The target was the divalent-cation tolerance protein CutA: MSDSNHDFCVVLTTTNDDENKHAIIKALLSKQLAACIQEIPMTSHYVWQEEVCHDSETLLVIKSKKSLYTLVEESIRELHNYEVPQIVQLDIAAGFQPYLSWIAANTLETQKH

The starting binder was an antibody Fv, numbered sequentially along each chain: VH: EVQLQQSGPELVQPGASVKISCKTSGYTFTVNTIHWVKQSHGKSLEWIGGIYTLDGKASYKQSFKDKATLTVDKSSSTAYMELNSLTSEDSAVYYCATSGLLYWGQGTLVTVSA VL: DILLTQSPAILSVSPGERVSFSCRASQSVLLALHWFQQRINGSPRLLIEYADDRISGIPSRFSGSGSGTDFTLTINSVESEDIADYYCQQDLEKPWTFGSGTKLEIK

Predicted complex (target, then binder):
Amino acid sequence: MSDSNHDFCVVLTTTNDDENKHAIIKALLSKQLAACIQEIPMTSHYVWQEEVCHDSETLLVIKSKKSLYTLVEESIRELHNYEVPQIVQLDIAAGFQPYLSWIAANTLETQKH
Amino acid sequence: EVQLQQSGPELVQPGASVKISCKTSGYTFTVNTIHWVKQSHGKSLEWIGGIYTLDGKASYKQSFKDKATLTVDKSSSTAYMELNSLTSEDSAVYYCATSGLLYWGQGTLVTVSA
Amino acid sequence: DILLTQSPAILSVSPGERVSFSCRASQSVLLALHWFQQRINGSPRLLIEYADDRISGIPSRFSGSGSGTDFTLTINSVESEDIADYYCQQDLEKPWTFGSGTKLEIK
Repeated sequence: MSDSNHDFCVVLTTTNDDENKHAIIKALLSKQLAACIQEIPMTSHYVWQEEVCHDSETLLVIKSKKSLYTLVEESIRELHNYEVPQIVQLDIAAGFQPYLSWIAANTLETQKH
Repeated sequence: EVQLQQSGPELVQPGASVKISCKTSGYTFTVNTIHWVKQSHGKSLEWIGGIYTLDGKASYKQSFKDKATLTVDKSSSTAYMELNSLTSEDSAVYYCATSGLLYWGQGTLVTVSA
Repeated sequence: DILLTQSPAILSVSPGERVSFSCRASQSVLLALHWFQQRINGSPRLLIEYADDRISGIPSRFSGSGSGTDFTLTINSVESEDIADYYCQQDLEKPWTFGSGTKLEIK
């Protein structure tokens, strides 16, 4: 890995509230921290207090650059309504080059020296 | 309903320290950043810094890095800002805010008397 | 640091008039520009976020516009309760910064 400024990623987060979802989407797109955000309805299953629980949620699939991850995470933390929200980065190992170039063109250019 | 209740006014001497509290209610304390803002003489507003309540990590405007210390107490849902080595230039109203800058405390007046 | 310059410093208008507040950034803040109202002895109150999105509960006479470096807050028909100081604020990059404010007076 020779230059992380051009490395691309997907950031995943989930929320159970439409207002929270829209606030996160608005902030990330308005600040050009994401080129595109896809929403996917889902059901989460987990153990809480020794019981198996489930919740209806929306998964946000956030298309961005690895150099912006810290700013993406900060923006989500400012707005998220969960105590410990899922915020994880997945590297894009390969992609259709015109699409990756479109992500770069539509996201904030990182601070240079 | 999100509410931020700040501690009362402080009258202090130069060189002293003061610790302002910001108690939150109406939302889960550990999900947001608490921001602090200075307003000198009812005029300009100046962002001091913010603290992420889950892990207690703070960020500061450079000019405040040696002036302000931000902490949190999760058990009481309270954020704190300590101002050290006070001078007359530190006399101001100090606000806490959360959810970005959507919800604000009522402000705490700090007066540094000569 | 991104400097926000507000003009004019004071606006003096009659009730019912249209008034506009200007905020100019020293570099682009994209859409990350927000407007606050502060009445005497009150805390700042968020009116408009992201240049033009009015906060729930804010009267429709308040509107915002602009992007990049030039932003405007407008009150379409001023009411006496609108007497306050108005600030712009950017959160695109830290440190977050505020304009110096514009005071609205009713003549």

The site had two sides. The light chain faced a CutA helix carrying K26, A27, S30 and K31, with Q32 just beyond it and L108 nearby. The heavy chain faced a helix carrying R77 and E78 and the loop that follows, including N81, Y82 and E83. All structures and binding outcomes here came from computer prediction, and none was measured in the lab. Each round was compared with the baseline, the best design up to that point.

## Round 1: heavy-chain T30 and light-chain L92

With heavy-chain T30A + light-chain L92F, predicted binding was on par with the baseline. Alanine gave up threonine's hydrogen bond to CutA E83 but packed against Y82 and E83, while heavy-chain K74 gained a salt bridge to E83. The phenylalanine rested on CutA L108, where leucine had rested on K31. Gains and losses may have cancelled, and neither substitution was kept.

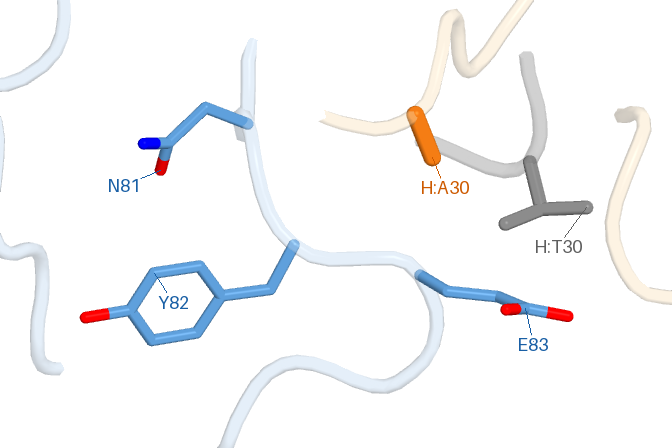
Heavy-chain T30A near CutA N81, Y82 and E83, with the old binder overlaid on the new pose, the old side chain gray, the new one orange and target residues blue. Throughout, dashed lines are the polar contacts of just the one model drawn; the text goes by what most predictions agree on, which may be fewer bonds.

## Round 2: light-chain L30

Under light-chain L30A, modelled binding was essentially preserved. Alanine packed against CutA K31 and Q32, as leucine had, suggesting that these contacts needed little side-chain length. The baseline stayed as it was.

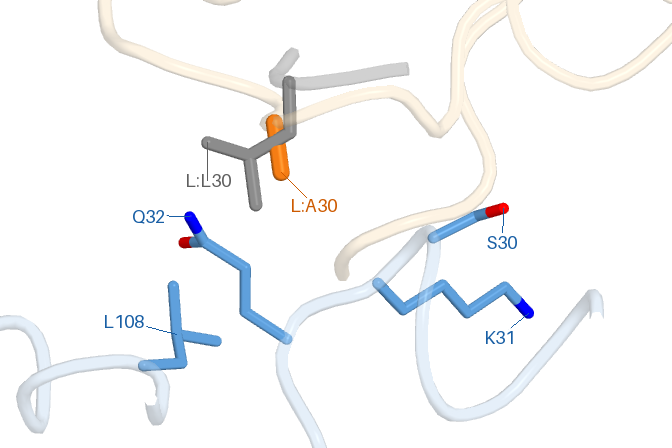
Light-chain L30A with CutA S30, K31, Q32 and L108.

## Round 3: heavy-chain V31 and light-chain Y50

After heavy-chain V31I + light-chain Y50A, the complex was expected to form about as readily. Valine had lain against CutA N81, Y82 and E83, but isoleucine found no lasting contact. Alanine kept only K26 from tyrosine's footprint on K26, A27 and S30. Light-chain D53 gained a hydrogen bond to CutA H22, though the contacts did not really explain why the losses cost so little. The pair was not kept.

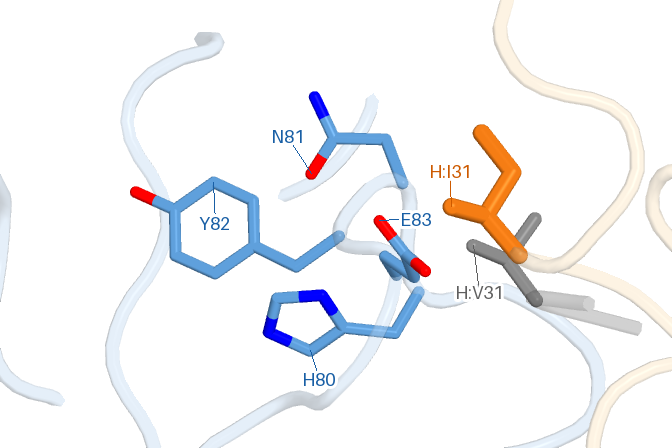
Heavy-chain V31I with CutA H80, N81, Y82 and E83.

## Round 4: light-chain L92

The light-chain L92Y form was predicted to grip CutA far less tightly. Leucine had packed against the target's K31, whereas the tyrosine variant could not be placed reliably. Since phenylalanine had been tolerated in round 1, albeit alongside another substitution, the extra hydroxyl may have been hard to accommodate.

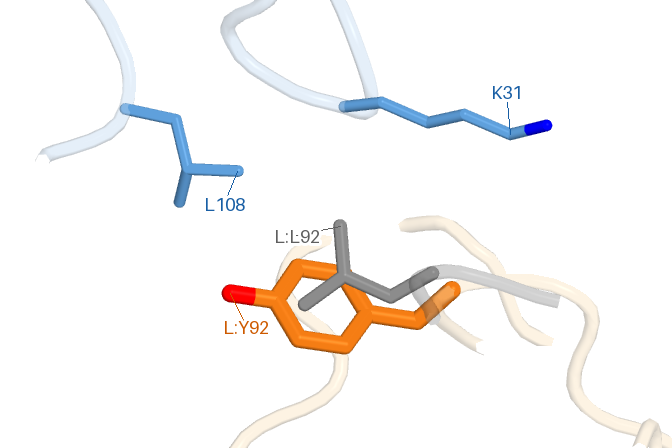
Light-chain L92Y with CutA K31 and L108.

## Round 5: light-chain L30 and L92

For light-chain L30N + L92Y, the model indicated severely impaired binding. Both leucines had touched CutA K31, and no dependable pose emerged without them. L92Y alone had already produced a large drop, so this round showed only that the polar asparagine did not rescue it.

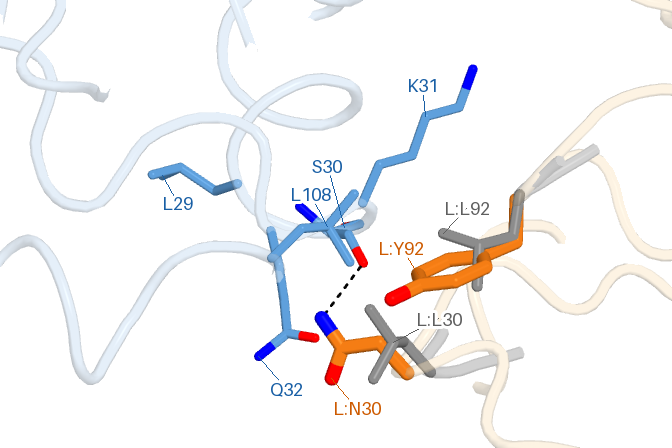
Light-chain L30N + L92Y with CutA L29, S30, K31, Q32 and L108.

## Round 6: light-chain D91

The light-chain D91S variant's computed binding was far weaker than the baseline's. Aspartate had held CutA K31 through a salt bridge and a backbone hydrogen bond, and the serine variant had no trustworthy pose. Serine is shorter and uncharged, so the likely cost was leaving that lysine without its acidic partner.

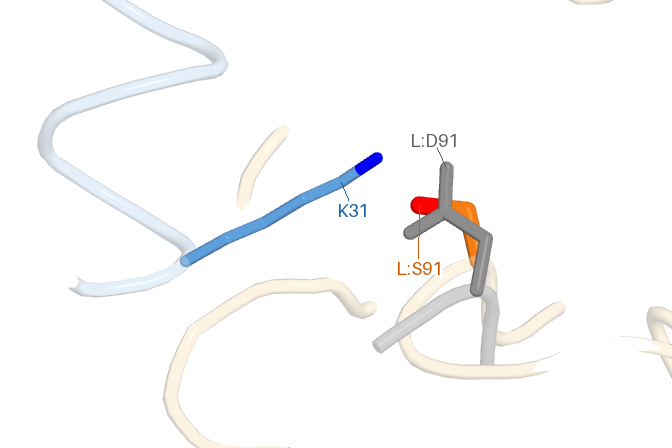
Light-chain D91S with CutA K31.

## Round 7: heavy-chain S99 and light-chain E93

Predicted binding improved under heavy-chain S99Y + light-chain E93L. Serine had only grazed CutA E78, and tyrosine only grazed E78 and L79. Neither residue at light-chain 93 made a persistent contact, and heavy-chain G100 lost its backbone hydrogen bond to E78.

These contacts did not explain the gain. Removing a negative charge near a site rich in glutamate may have helped, but the two substitutions were never tested separately. Both entered the baseline.

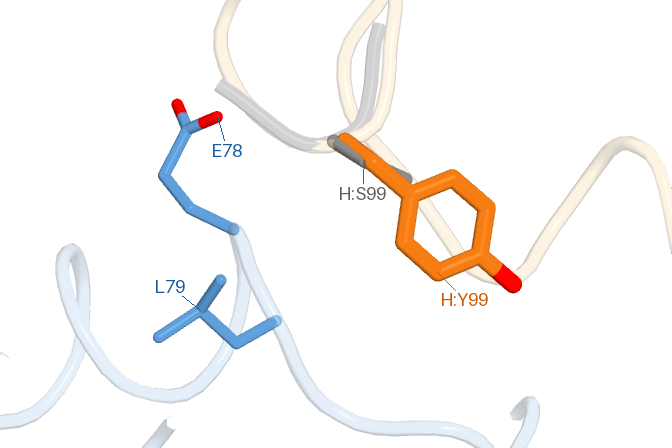
Heavy-chain S99Y with CutA E78 and L79.

## Round 8: light-chain L30 and Y50

With light-chain L30M + Y50D, the complex was expected to form less readily. Leucine had by now been touching CutA K31, Q32 and L108, and methionine retained only Q32. Aspartate kept tyrosine's contacts with K26 and S30 but lost A27. Light-chain W96 gained packing on CutA E78, yet thinner coverage around the K26 to K31 helix may have outweighed it. The baseline stood.

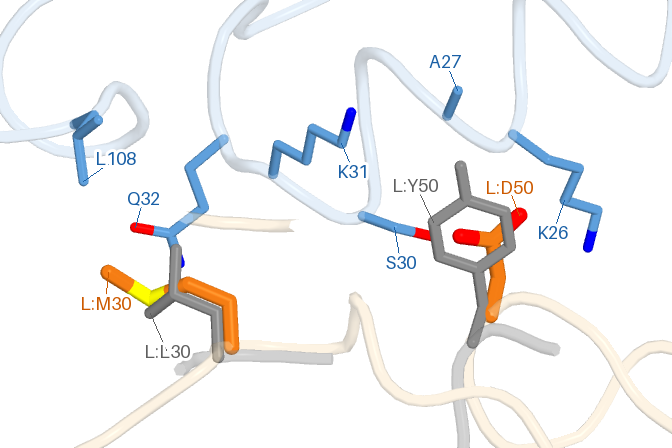
Light-chain Y50D + L30M with CutA K26, A27, S30, K31, Q32 and L108.

## Round 9: heavy-chain L54 and light-chain L30

The heavy-chain L54V + light-chain L30A form was predicted to grip more tightly. Valine packed against CutA E83, as leucine had, and alanine kept K31 and Q32 while releasing L108. Elsewhere, light-chain L93 reached CutA L71 and light-chain W96 met E78.

The smaller side chains may have let the Fv settle into these new contacts. L30A had been neutral on an earlier baseline, but that did not establish which substitution mattered here. Both were carried forward.

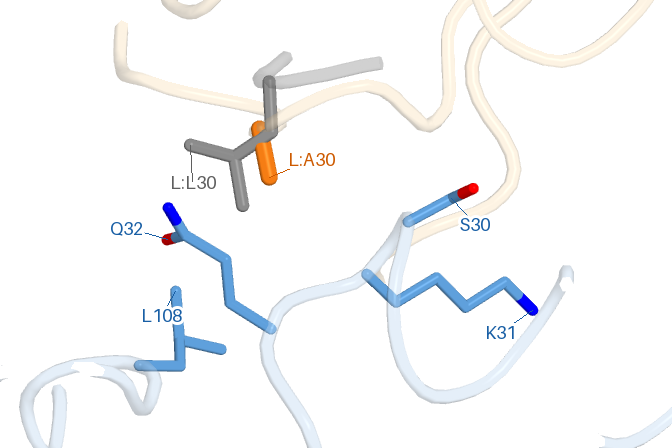
Light-chain L30A with CutA S30, K31, Q32 and L108.

## Round 10: light-chain A30 and L92

For light-chain A30G + L92V, the model indicated roughly unaltered binding. Glycine exchanged alanine's packing on CutA K31 and Q32 for a backbone hydrogen bond to Q32, and valine retained leucine's contacts with K31 and L108. Light-chain S28 and A32 added hydrogen bonds to CutA Q32 and S30, respectively. Polar contacts seemed to stand in for the lost packing, and the baseline was unchanged.

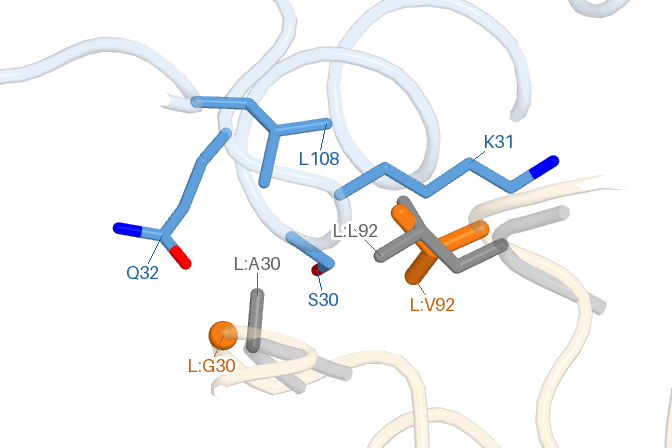
Light-chain L92V + A30G with CutA S30, K31, Q32 and L108.

## Round 11: heavy-chain T33

The heavy-chain T33A variant's computed binding was stronger than the baseline's. Threonine had hydrogen-bonded to CutA E78 in the starting design, but by this stage it merely brushed that residue, as did alanine. The contacts offered no clear explanation, although shedding a hydroxyl that no longer had its partner may have helped. T33A joined the baseline.

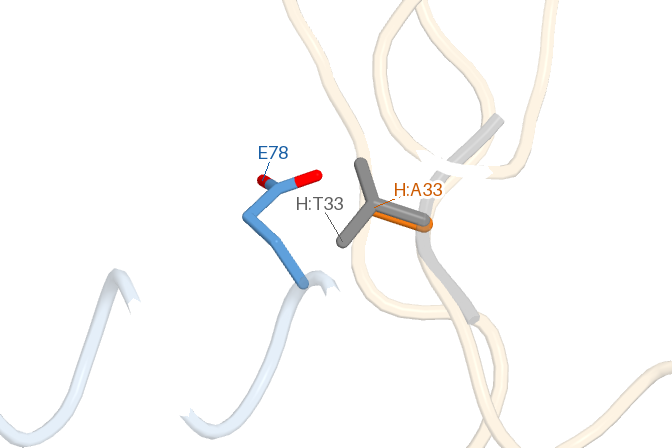
Heavy-chain T33A with CutA E78.

## Round 12: light-chain A30 and L92

Under light-chain A30L + L92F, modelled binding was badly impaired. The restored leucine touched CutA K31 and Q32, as alanine had. Phenylalanine kept L108 but lost K31, and light-chain L93 came away from CutA L71.

The same leucine and phenylalanine had coexisted without penalty in round 1. Their bulk may therefore have been a problem specifically for the fit that had developed since. Neither was kept.

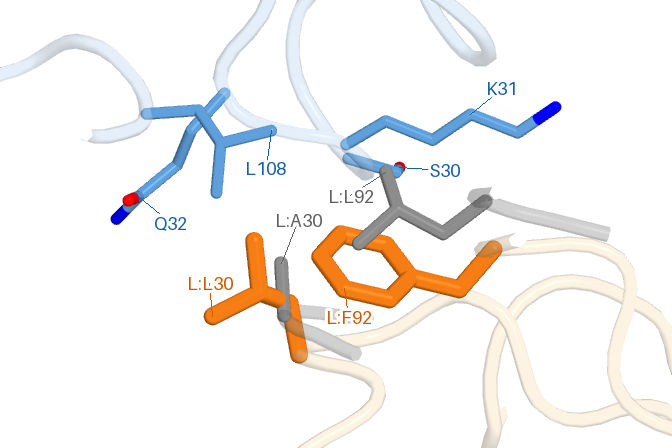
Light-chain A30L + L92F with CutA S30, K31, Q32 and L108.

## Round 13: heavy-chain T30

After heavy-chain T30V, the complex was expected to form about as readily. Threonine had packed on CutA E83, whereas valine lay against N81, and heavy-chain V31 lost its hold on N81, Y82 and E83. Heavy-chain N32 gained a hydrogen bond to the backbone of CutA H80, and heavy-chain K74 paired with E83. The loop appeared to have a second, comparable way to sit, and the baseline remained.

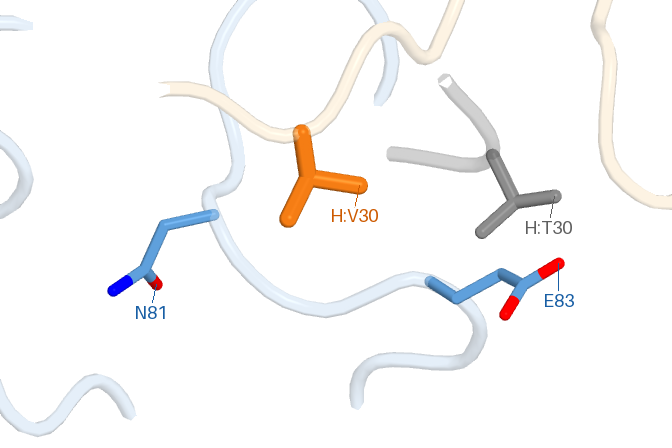
Heavy-chain T30V with CutA N81 and E83, the old binder overlaid on the new pose.

## Round 14: light-chain Y50 and D53

The light-chain Y50Q + D53E form was predicted to grip far less tightly. Glutamine touched CutA K26 and S30 but missed A27, which tyrosine had covered. Glutamate preserved aspartate's salt bridge to K26 and added packing there. These modest contact changes did not account for so large a drop, and neither substitution could be singled out.

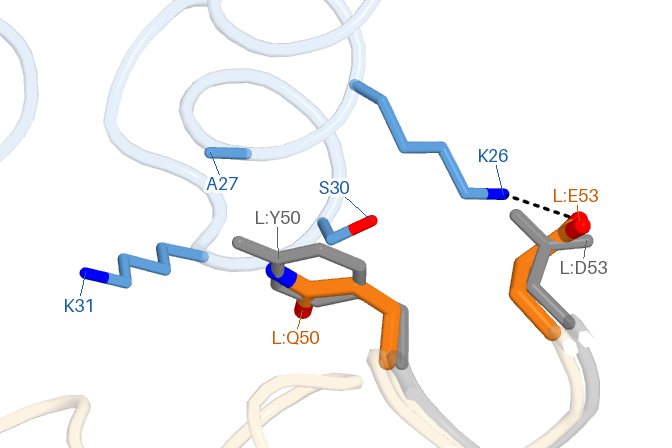
Light-chain Y50Q + D53E with CutA K26, A27, S30 and K31.

## Round 15: heavy-chain T30 and V54

For heavy-chain T30P + V54L, the model indicated little change in binding. Proline touched CutA N81 in place of E83, and, much as in round 13, heavy-chain V31 let go while heavy-chain N32 bonded to the backbone of CutA H80. Leucine kept valine's contact with E83 and added V84. This looked like another even trade, and the pair was not adopted.

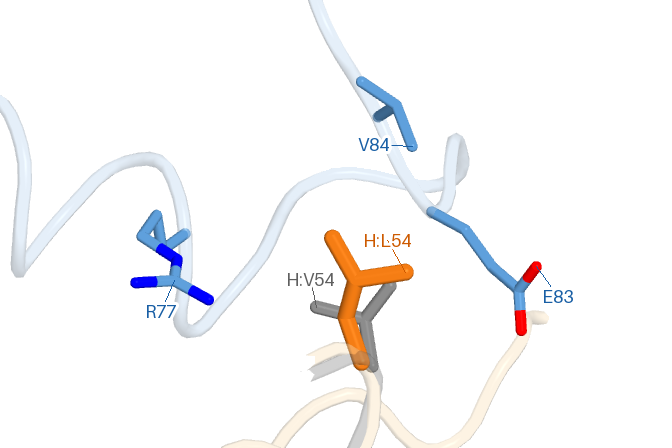
Heavy-chain V54L with CutA R77, E83 and V84.

## Round 16: light-chain Y50

The light-chain Y50D variant's computed binding was weaker than the baseline's. Aspartate formed a salt bridge with CutA K26, as did light-chain E49, and it kept S30 but lost A27. Alanine had also lost A27 in round 3 with no net penalty, though in a paired substitution. Placing a polar group against this helix may thus have cost more than the missing contact, particularly as light-chain D53 already paired with K26.

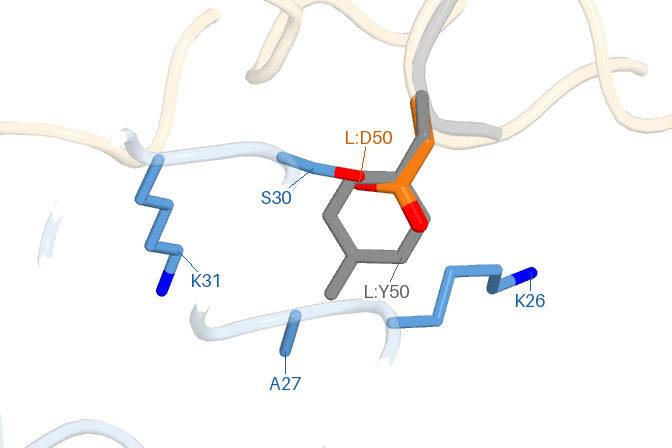
Light-chain Y50D with CutA K26, A27, S30 and K31.

## The resulting design

The best design was the round 11 baseline, carrying heavy-chain T33A + L54V + S99Y and light-chain L30A + E93L. Its predicted binding was far better than the starting design's, with moderate confidence in the modelled interface.

Its sequence was: VH: EVQLQQSGPELVQPGASVKISCKTSGYTFTVNAIHWVKQSHGKSLEWIGGIYTVDGKASYKQSFKDKATLTVDKSSSTAYMELNSLTSEDSAVYYCATYGLLYWGQGTLVTVSA VL: DILLTQSPAILSVSPGERVSFSCRASQSVALALHWFQQRINGSPRLLIEYADDRISGIPSRFSGSGSGTDFTLTINSVESEDIADYYCQQDLLKPWTFGSGTKLEIK

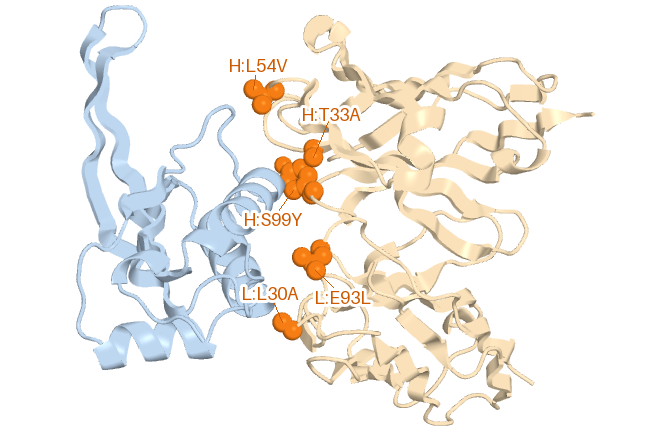
The final complex, with CutA pale blue, the binder pale orange and side chains that differ from the start shown as orange spheres.

## What CutA wants from a binder

On the light chain, the predictions favored an acid at position 91 for CutA K31, with D53 serving K26 and tyrosine at 50 covering K26, A27 and S30. They favored a small residue at light-chain 30 and leucine or valine at 92. Light-chain L93 and W96 extended the packing to CutA L71 and E78.

On the heavy chain, the preferred design held CutA E78 with a hydrogen bond from H35, and R77 with packing from Y52 and a salt bridge from D55. It had alanine at heavy-chain 33 and tyrosine at 99, the latter never tested alone. Heavy-chain 30, 31 and 54, facing the target's N81 to E83 loop, appeared more forgiving.

The predictions argued against losing the light-chain D91 charge, putting tyrosine at light-chain 92, or enlarging light-chain 30 and 92 together in the refined design. They also disfavored aspartate at light-chain 50, despite its added salt bridge, and glutamine there when combined with D53E.